# Side-chain substitutions in a minibinder against the protease inhibitor Inh

The target was the protease inhibitor Inh from Variibacter gotjawalensis.

Target sequence: MRFRYVIPALILLTACGESTMGRFTTPATPTAQPVASQDMTGRWTFSAVSGASCAMNFTSQGAEGSIKPEGGCPGEMYKSRQFIFDASGLIIRDHTAAPLAQLRSAGSNRFEGQAGAQAVSLSR

Starting binder sequence: SFEEIEEAEKASFRFTQKVYDIILDLYENGKISKKEFKTLEKELEKSPKEFDNIFKELFIREALNQ

Structure prediction before any mutation:
Amino acid sequence: MRFRYVIPALILLTACGESTMGRFTTPATPTAQPVASQDMTGRWTFSAVSGASCAMNFTSQGAEGSIKPEGGCPGEMYKSRQFIFDASGLIIRDHTAAPLAQLRSAGSNRFEGQAGAQAVSLSR
Amino acid sequence: SFEEIEEAEKASFRFTQKVYDIILDLYENGKISKKEFKTLEKELEKSPKEFDNIFKELFIREALNQ
């Protein structure tokens, strides 16, 4: 039985005992807040500053999901197989979950960031 | 001409994608080992043109494993 040492959060009470209990659940919202994410399902265009671009088909499963590139992708982006939203934004990853690109939202249908040292964008 | 170079580059990128999709599918379905996949991945990165013989071999192997 391992549940015994899971807890007690600080409750309150932590036992400091004499302290007034504060309901400060808010500022230390302890769960990692999910980064703002969106349903990515659909066909997106991935573009590099070099001018090369390719279509990628995303399928969302919550704040993560799968990618199927259509071909013509710059650099190593032909390896794109999955994505996840985390505190850094949108991460495109290969089949081993190794990161290939990191992007941040630049609107509801656009992300901008980097793949290695190269500036890239993803839009629909 | 620049147009011929551009078309060859686009064809190379599409070929790279097709081959990668095949070797990854073979690996994920247990039809080639991790070592074989890594070797093929490296060869694909080095020279897509020289990969043509390897690609024919992968295609035959995939067909036989259907």

All structures and outcomes described here were computed from models of the interface, and none was measured.

## The contacts around target residues H95 and K79

The first candidate introduced L24->E and F37->N into the starting binder, which served as the template, the best design so far. L24, in the first helix, had rested against target R81 and H95, and F37, in the second, against H95. The pair was predicted to destabilize the complex severely. No reliable binding pose emerged, possibly because polar groups had replaced the nonpolar cover of H95.

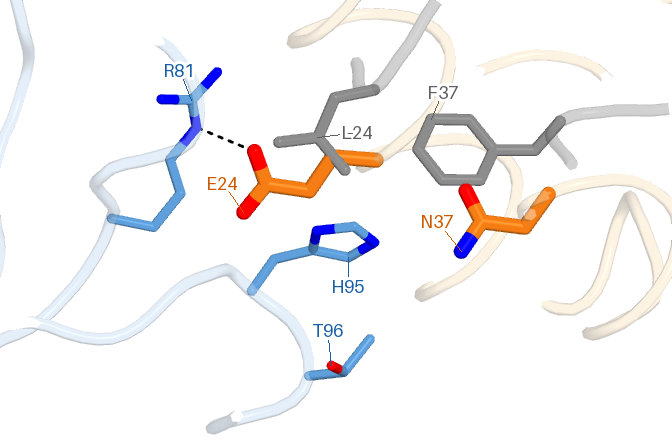
L24->E and F37->N near target R81, H95 and T96, with old side chains in gray, new ones in orange and target residues in blue. Throughout, dashed lines are the polar contacts of just the one model drawn; some don't hold up in repeat predictions, and the text doesn't count them.

The next candidate combined L24->F, at the same R81 and H95 contact, with E45->Y. Binder E45 had formed a salt bridge with target K79 while lying near the like-charged target E76. Together the substitutions were predicted to hinder binding greatly. The binder could not be placed with confidence, and either crowding at position 24 or the lost salt bridge may have been responsible.

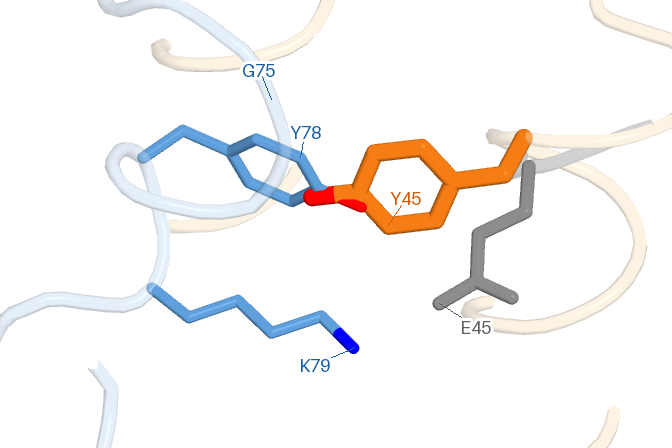
E45->Y, laid onto the template's pose, with target G75, Y78 and K79.

Y20->F was paired with E41->D. Binder Y20 had lain against target Y78, K79 and R81, and E41 had both touched K79 and formed a salt bridge with it. The predicted result was strongly unfavorable. With the pose uncertain, the missing hydroxyl could not be separated from the shorter reach of the acid.

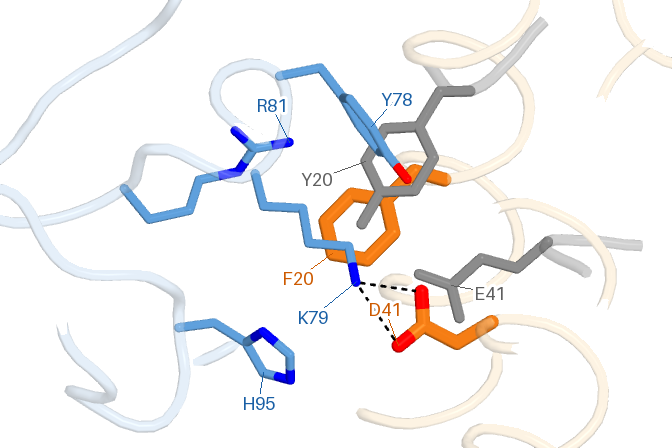
Y20->F and E41->D with target Y78, K79, R81 and H95.

Another candidate carried E28->T, at a residue that only grazed target H95, and E41->W, at the salt bridge to K79. As modelled, it appeared to impair binding severely. No dependable pose was found. Tryptophan may have been too bulky, although the threonine could also have contributed.

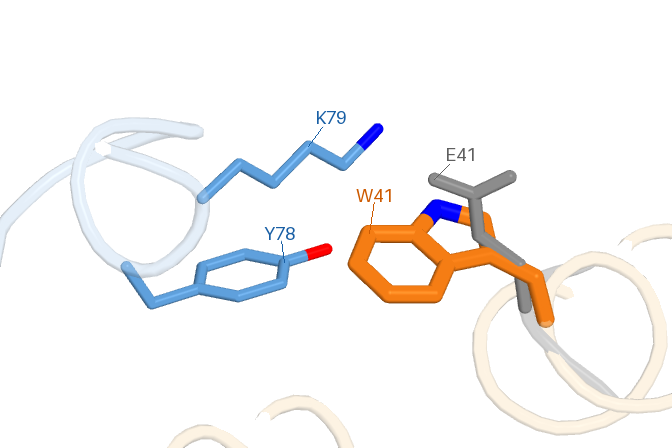
E41->W, laid onto the template's pose, with target Y78 and K79.

E41->H changed the same partner of K79 on its own. Judged against the template, its predicted effect on binding was an improvement. H41 lost the salt bridge but stayed against K79 and gained a hydrogen bond to target Y78. A compact ring able both to pack and to hydrogen-bond seemed to suit this site better than a carboxylate. This candidate became the template.

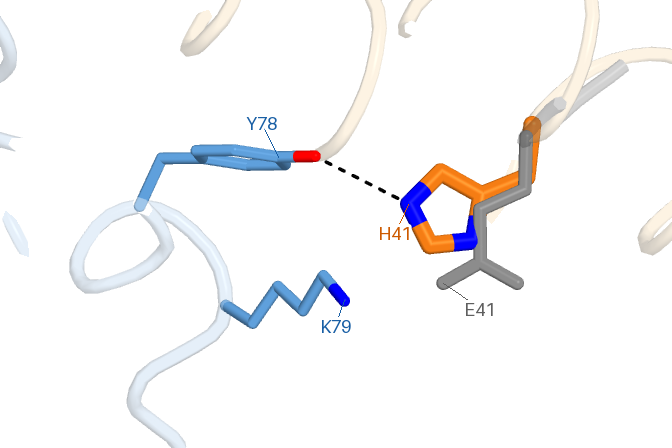
E41->H with target Y78 and K79.

## The first helix opposite target R81

D21->N altered the binder aspartate that formed a salt bridge with target R81. It was predicted to destabilize the complex greatly. The model no longer settled on a pose. Because asparagine has nearly the shape of aspartate, the loss of charge was the likely cause.

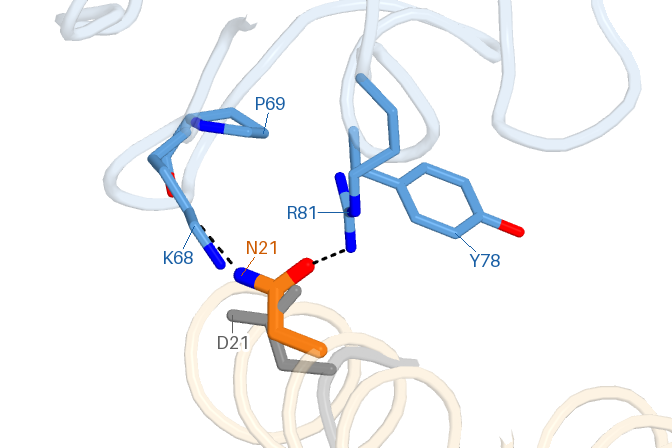
D21->N with target K68, P69, Y78 and R81.

L24->H replaced the leucine lying against target R81 and H95. For this binder, it was predicted to hinder binding severely. The placement became unreliable, suggesting that a flat, polar ring was a poor stand-in for a branched aliphatic side chain.

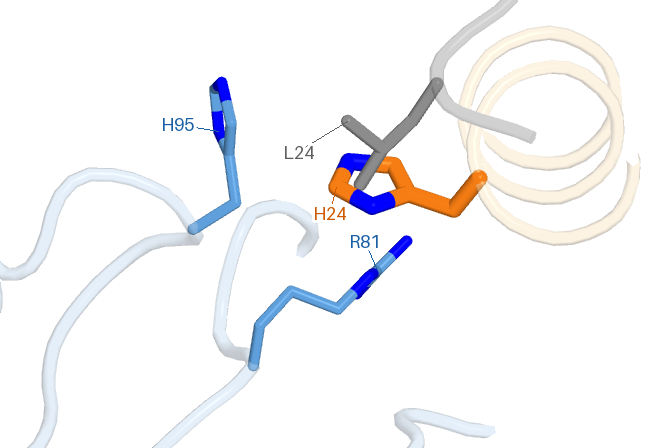
L24->H with target R81 and H95.

R14->Q was then combined with D21->N. Binder R14 had brushed target G71 and G72, while D21 had paired with R81. The prediction was again strongly unfavorable, with no trustworthy pose. D21->N alone had done as much, so the result revealed little about position 14.

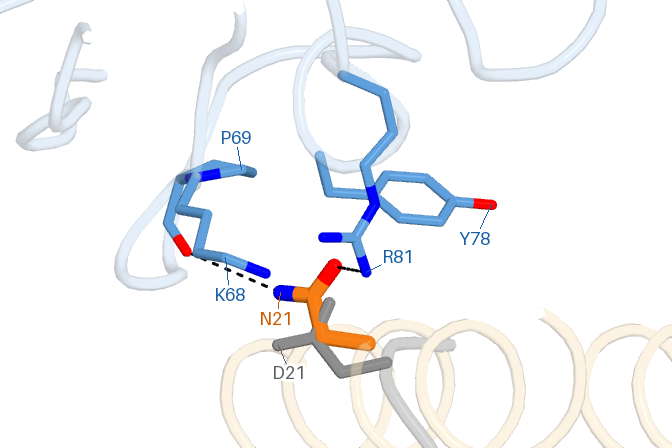
D21->N, from the candidate that also carried R14->Q, with target K68, P69, Y78 and R81.

L24->Y put a larger ring at the contact with target R81 and H95. In the model it appeared to impair binding greatly, and the pose was undetermined. Acidic and aromatic replacements had now all fared badly here, two of them as single substitutions, which suggested a need for both the shape and the nonpolar character of leucine.

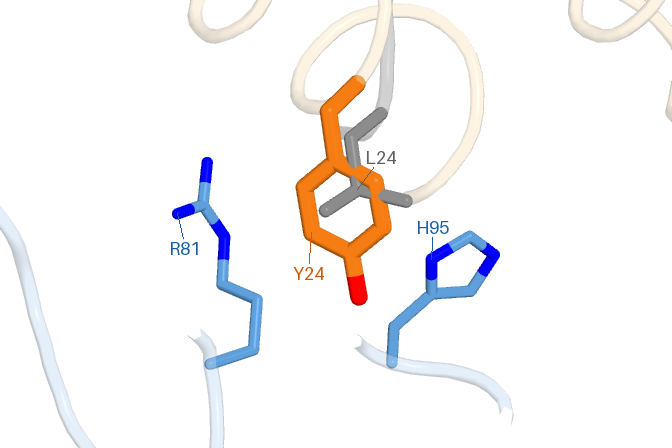
L24->Y with target R81 and H95.

## The contacts around target Y78

Y20->F was next examined alone. In the H41 template, binder Y20 lay against target Y78, K79 and R81 and also formed a hydrogen bond to H95. The effect on predicted binding was a reduction. F20 preserved the ring's packing but lost the hydrogen bond, so the hydroxyl probably made a contribution of its own.

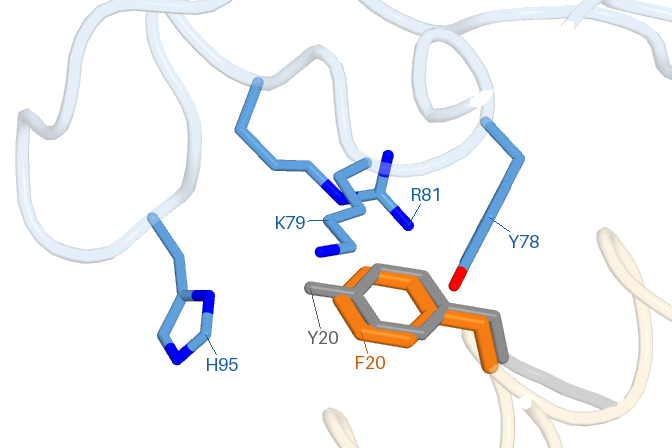
Y20->F with target Y78, K79, R81 and H95.

H41->E restored the original glutamate and was accompanied by D52->E. H41 had touched target K79 and hydrogen-bonded to Y78, whereas binder D52 had no persistent contact with the target. The pair was predicted to destabilize the complex. E41 regained its salt bridge to K79 without the bond to Y78, and E52 still made no lasting contact. This agreed with the earlier preference for histidine, although an effect of D52->E could not be excluded.

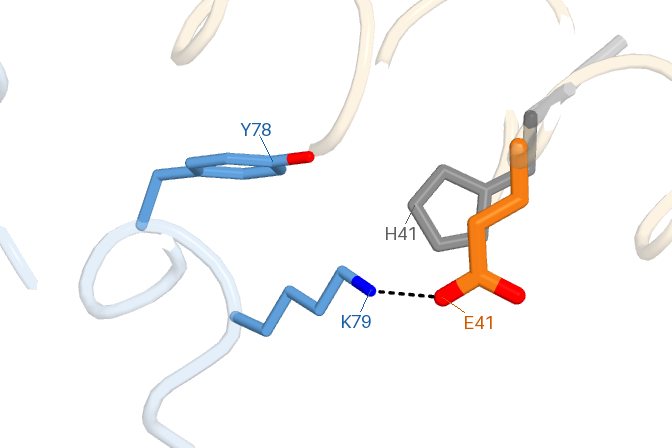
H41->E with target Y78 and K79.

Q17->V replaced a binder glutamine that nestled against target P69, G71 and Y78 and hydrogen-bonded to the backbone of Y78. It was predicted to hinder binding severely. No credible pose remained. Valine is shorter and has no polar side-chain group, so it presumably could neither fill the site nor satisfy the backbone.

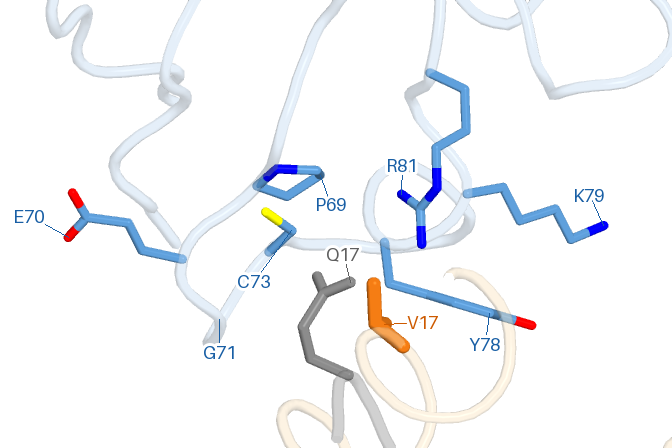
Q17->V, laid onto the template's pose, with target P69, E70, G71, C73, Y78, K79 and R81.

## The surface formed by target R81 and H95

E28->N changed a residue near the end of the first helix that made only glancing contact with target H95. The computed outcome was strongly unfavorable, and the pose became uncertain. So slight a contact did not explain the size of the loss.

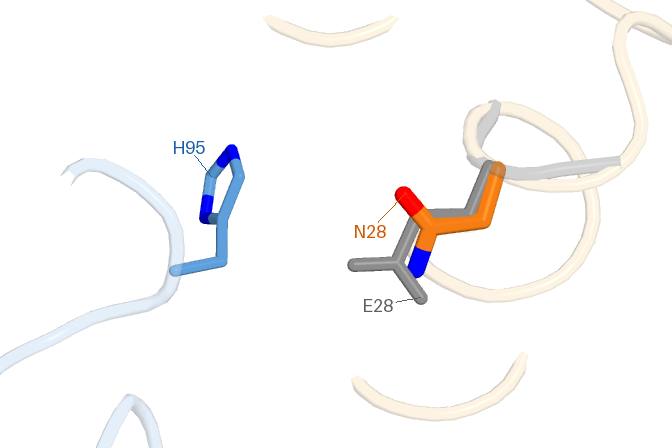
E28->N, laid onto the template's pose, with target H95.

D21->E lengthened the acidic partner of target R81 by one methylene group. When modelled, it appeared to impair binding greatly. The binder had no well-defined placement despite the retained charge, which implied that the salt bridge also depended on the position of the carboxylate.

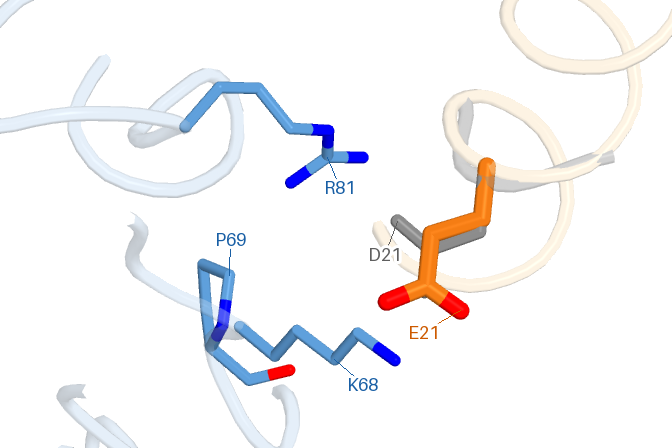
D21->E with target K68, P69 and R81.

Y20->Q removed the ring that spanned target Y78, K79 and R81, along with the hydroxyl associated with the bond to H95. Relative to the template, the effect was a large reduction in predicted binding. Unlike phenylalanine alone, glutamine gave no reliable pose. The aromatic ring therefore seemed to be the main requirement, with the hydroxyl adding to it.

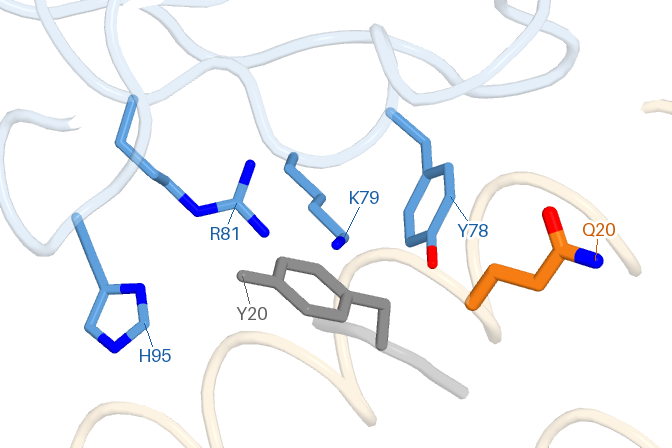
Y20->Q with target Y78, K79, R81 and H95.

D21->S placed a small, neutral side chain at the salt bridge with target R81. It was predicted to destabilize the complex severely, and again no pose could be trusted. Taken with the asparagine and glutamate candidates, this suggested that both the charge and the length of aspartate were needed.

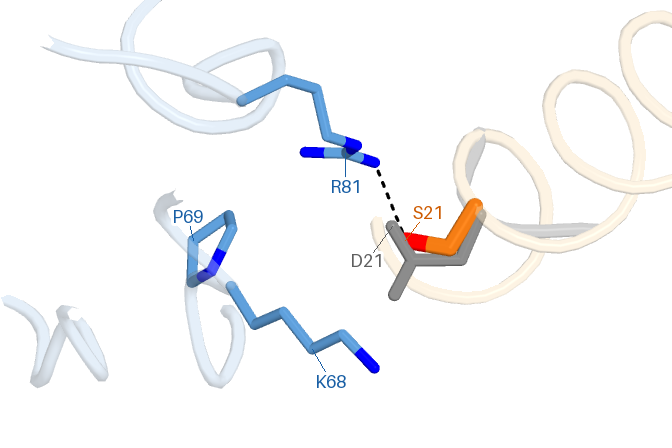
D21->S with target K68, P69 and R81.

F37->Q exchanged the second-helix ring that rested on target H95 for an amide. It was predicted to hinder binding greatly. The pose was unresolved, as it had been in the candidate containing F37->N. A flexible polar side chain probably could not provide the broad nonpolar surface that phenylalanine offered the histidine.

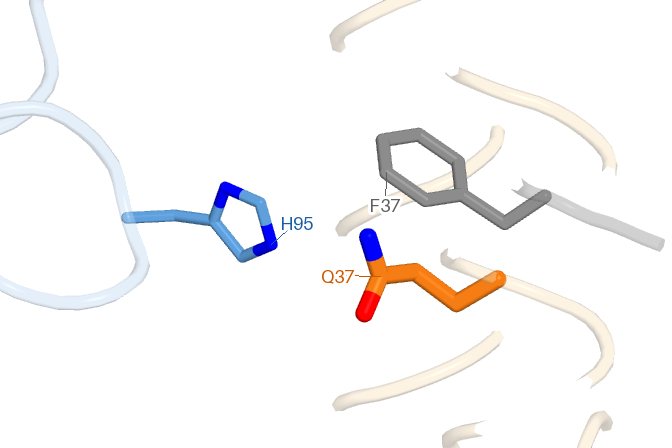
F37->Q with target H95.

## The edge beside target G75 and Y78

T16->V was combined with P48->N. Binder T16 had lain against target Y78, while P48, in the second helix, had made no consistent contact with the target. The predicted result was favorable. V16 kept the contact with Y78, and N48 lightly touched target G75 and Y78. Valine resembles threonine with a methyl in place of the hydroxyl, which may have suited the tyrosine ring, and removing proline may have eased strain in the helix. Neither substitution was tested alone, so neither could be given the credit. Both were carried into the template.

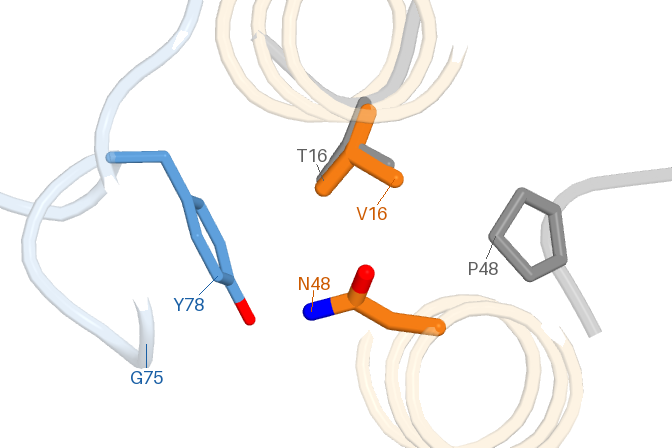
T16->V and P48->N with target G75 and Y78.

## The resulting design and the preferences of the target

The best design overall carried T16->V, E41->H and P48->N. It was predicted to bind far better than the starting binder, and its interface was modelled with confidence.

Final binder sequence: SFEEIEEAEKASFRFVQKVYDIILDLYENGKISKKEFKTLHKELEKSNKEFDNIFKELFIREALNQ

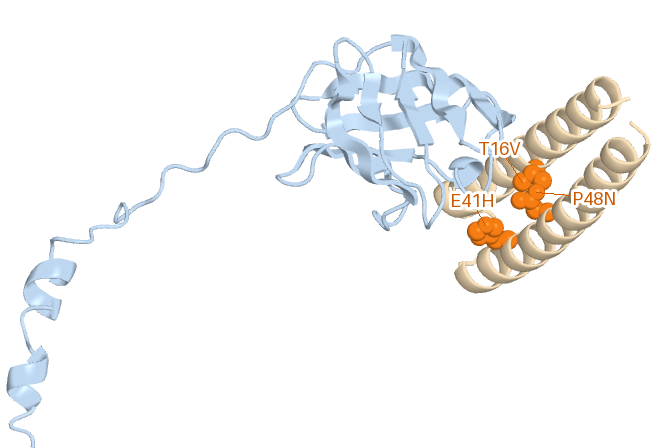
The whole final complex, with the target in pale blue, the binder in pale orange and the side chains that differ from the start as orange spheres.

The predictions favored a first helix that carried most of the interface. At binder position 17 they favored glutamine, reaching the backbone of target Y78, and at position 20 tyrosine, with its ring against Y78, K79 and R81 and a hydrogen bond to H95. Position 21 called for aspartate opposite target R81, and position 24 for leucine against R81 and H95. Binder F13 and R14 lay along the target loop from G71 to C73, although neither was varied alone.

In the second helix, the predictions favored phenylalanine at position 37 against target H95, and histidine over glutamate at position 41 beside Y78 and K79. Binder V16 and N48, both near target Y78, were supported only as a pair.

The models argued against neutralizing or lengthening binder D21, placing rings at position 24, replacing Y20 or F37 with an amide, and exchanging Q17 for a short nonpolar residue. They also favored retaining E28, for reasons its contacts did not reveal.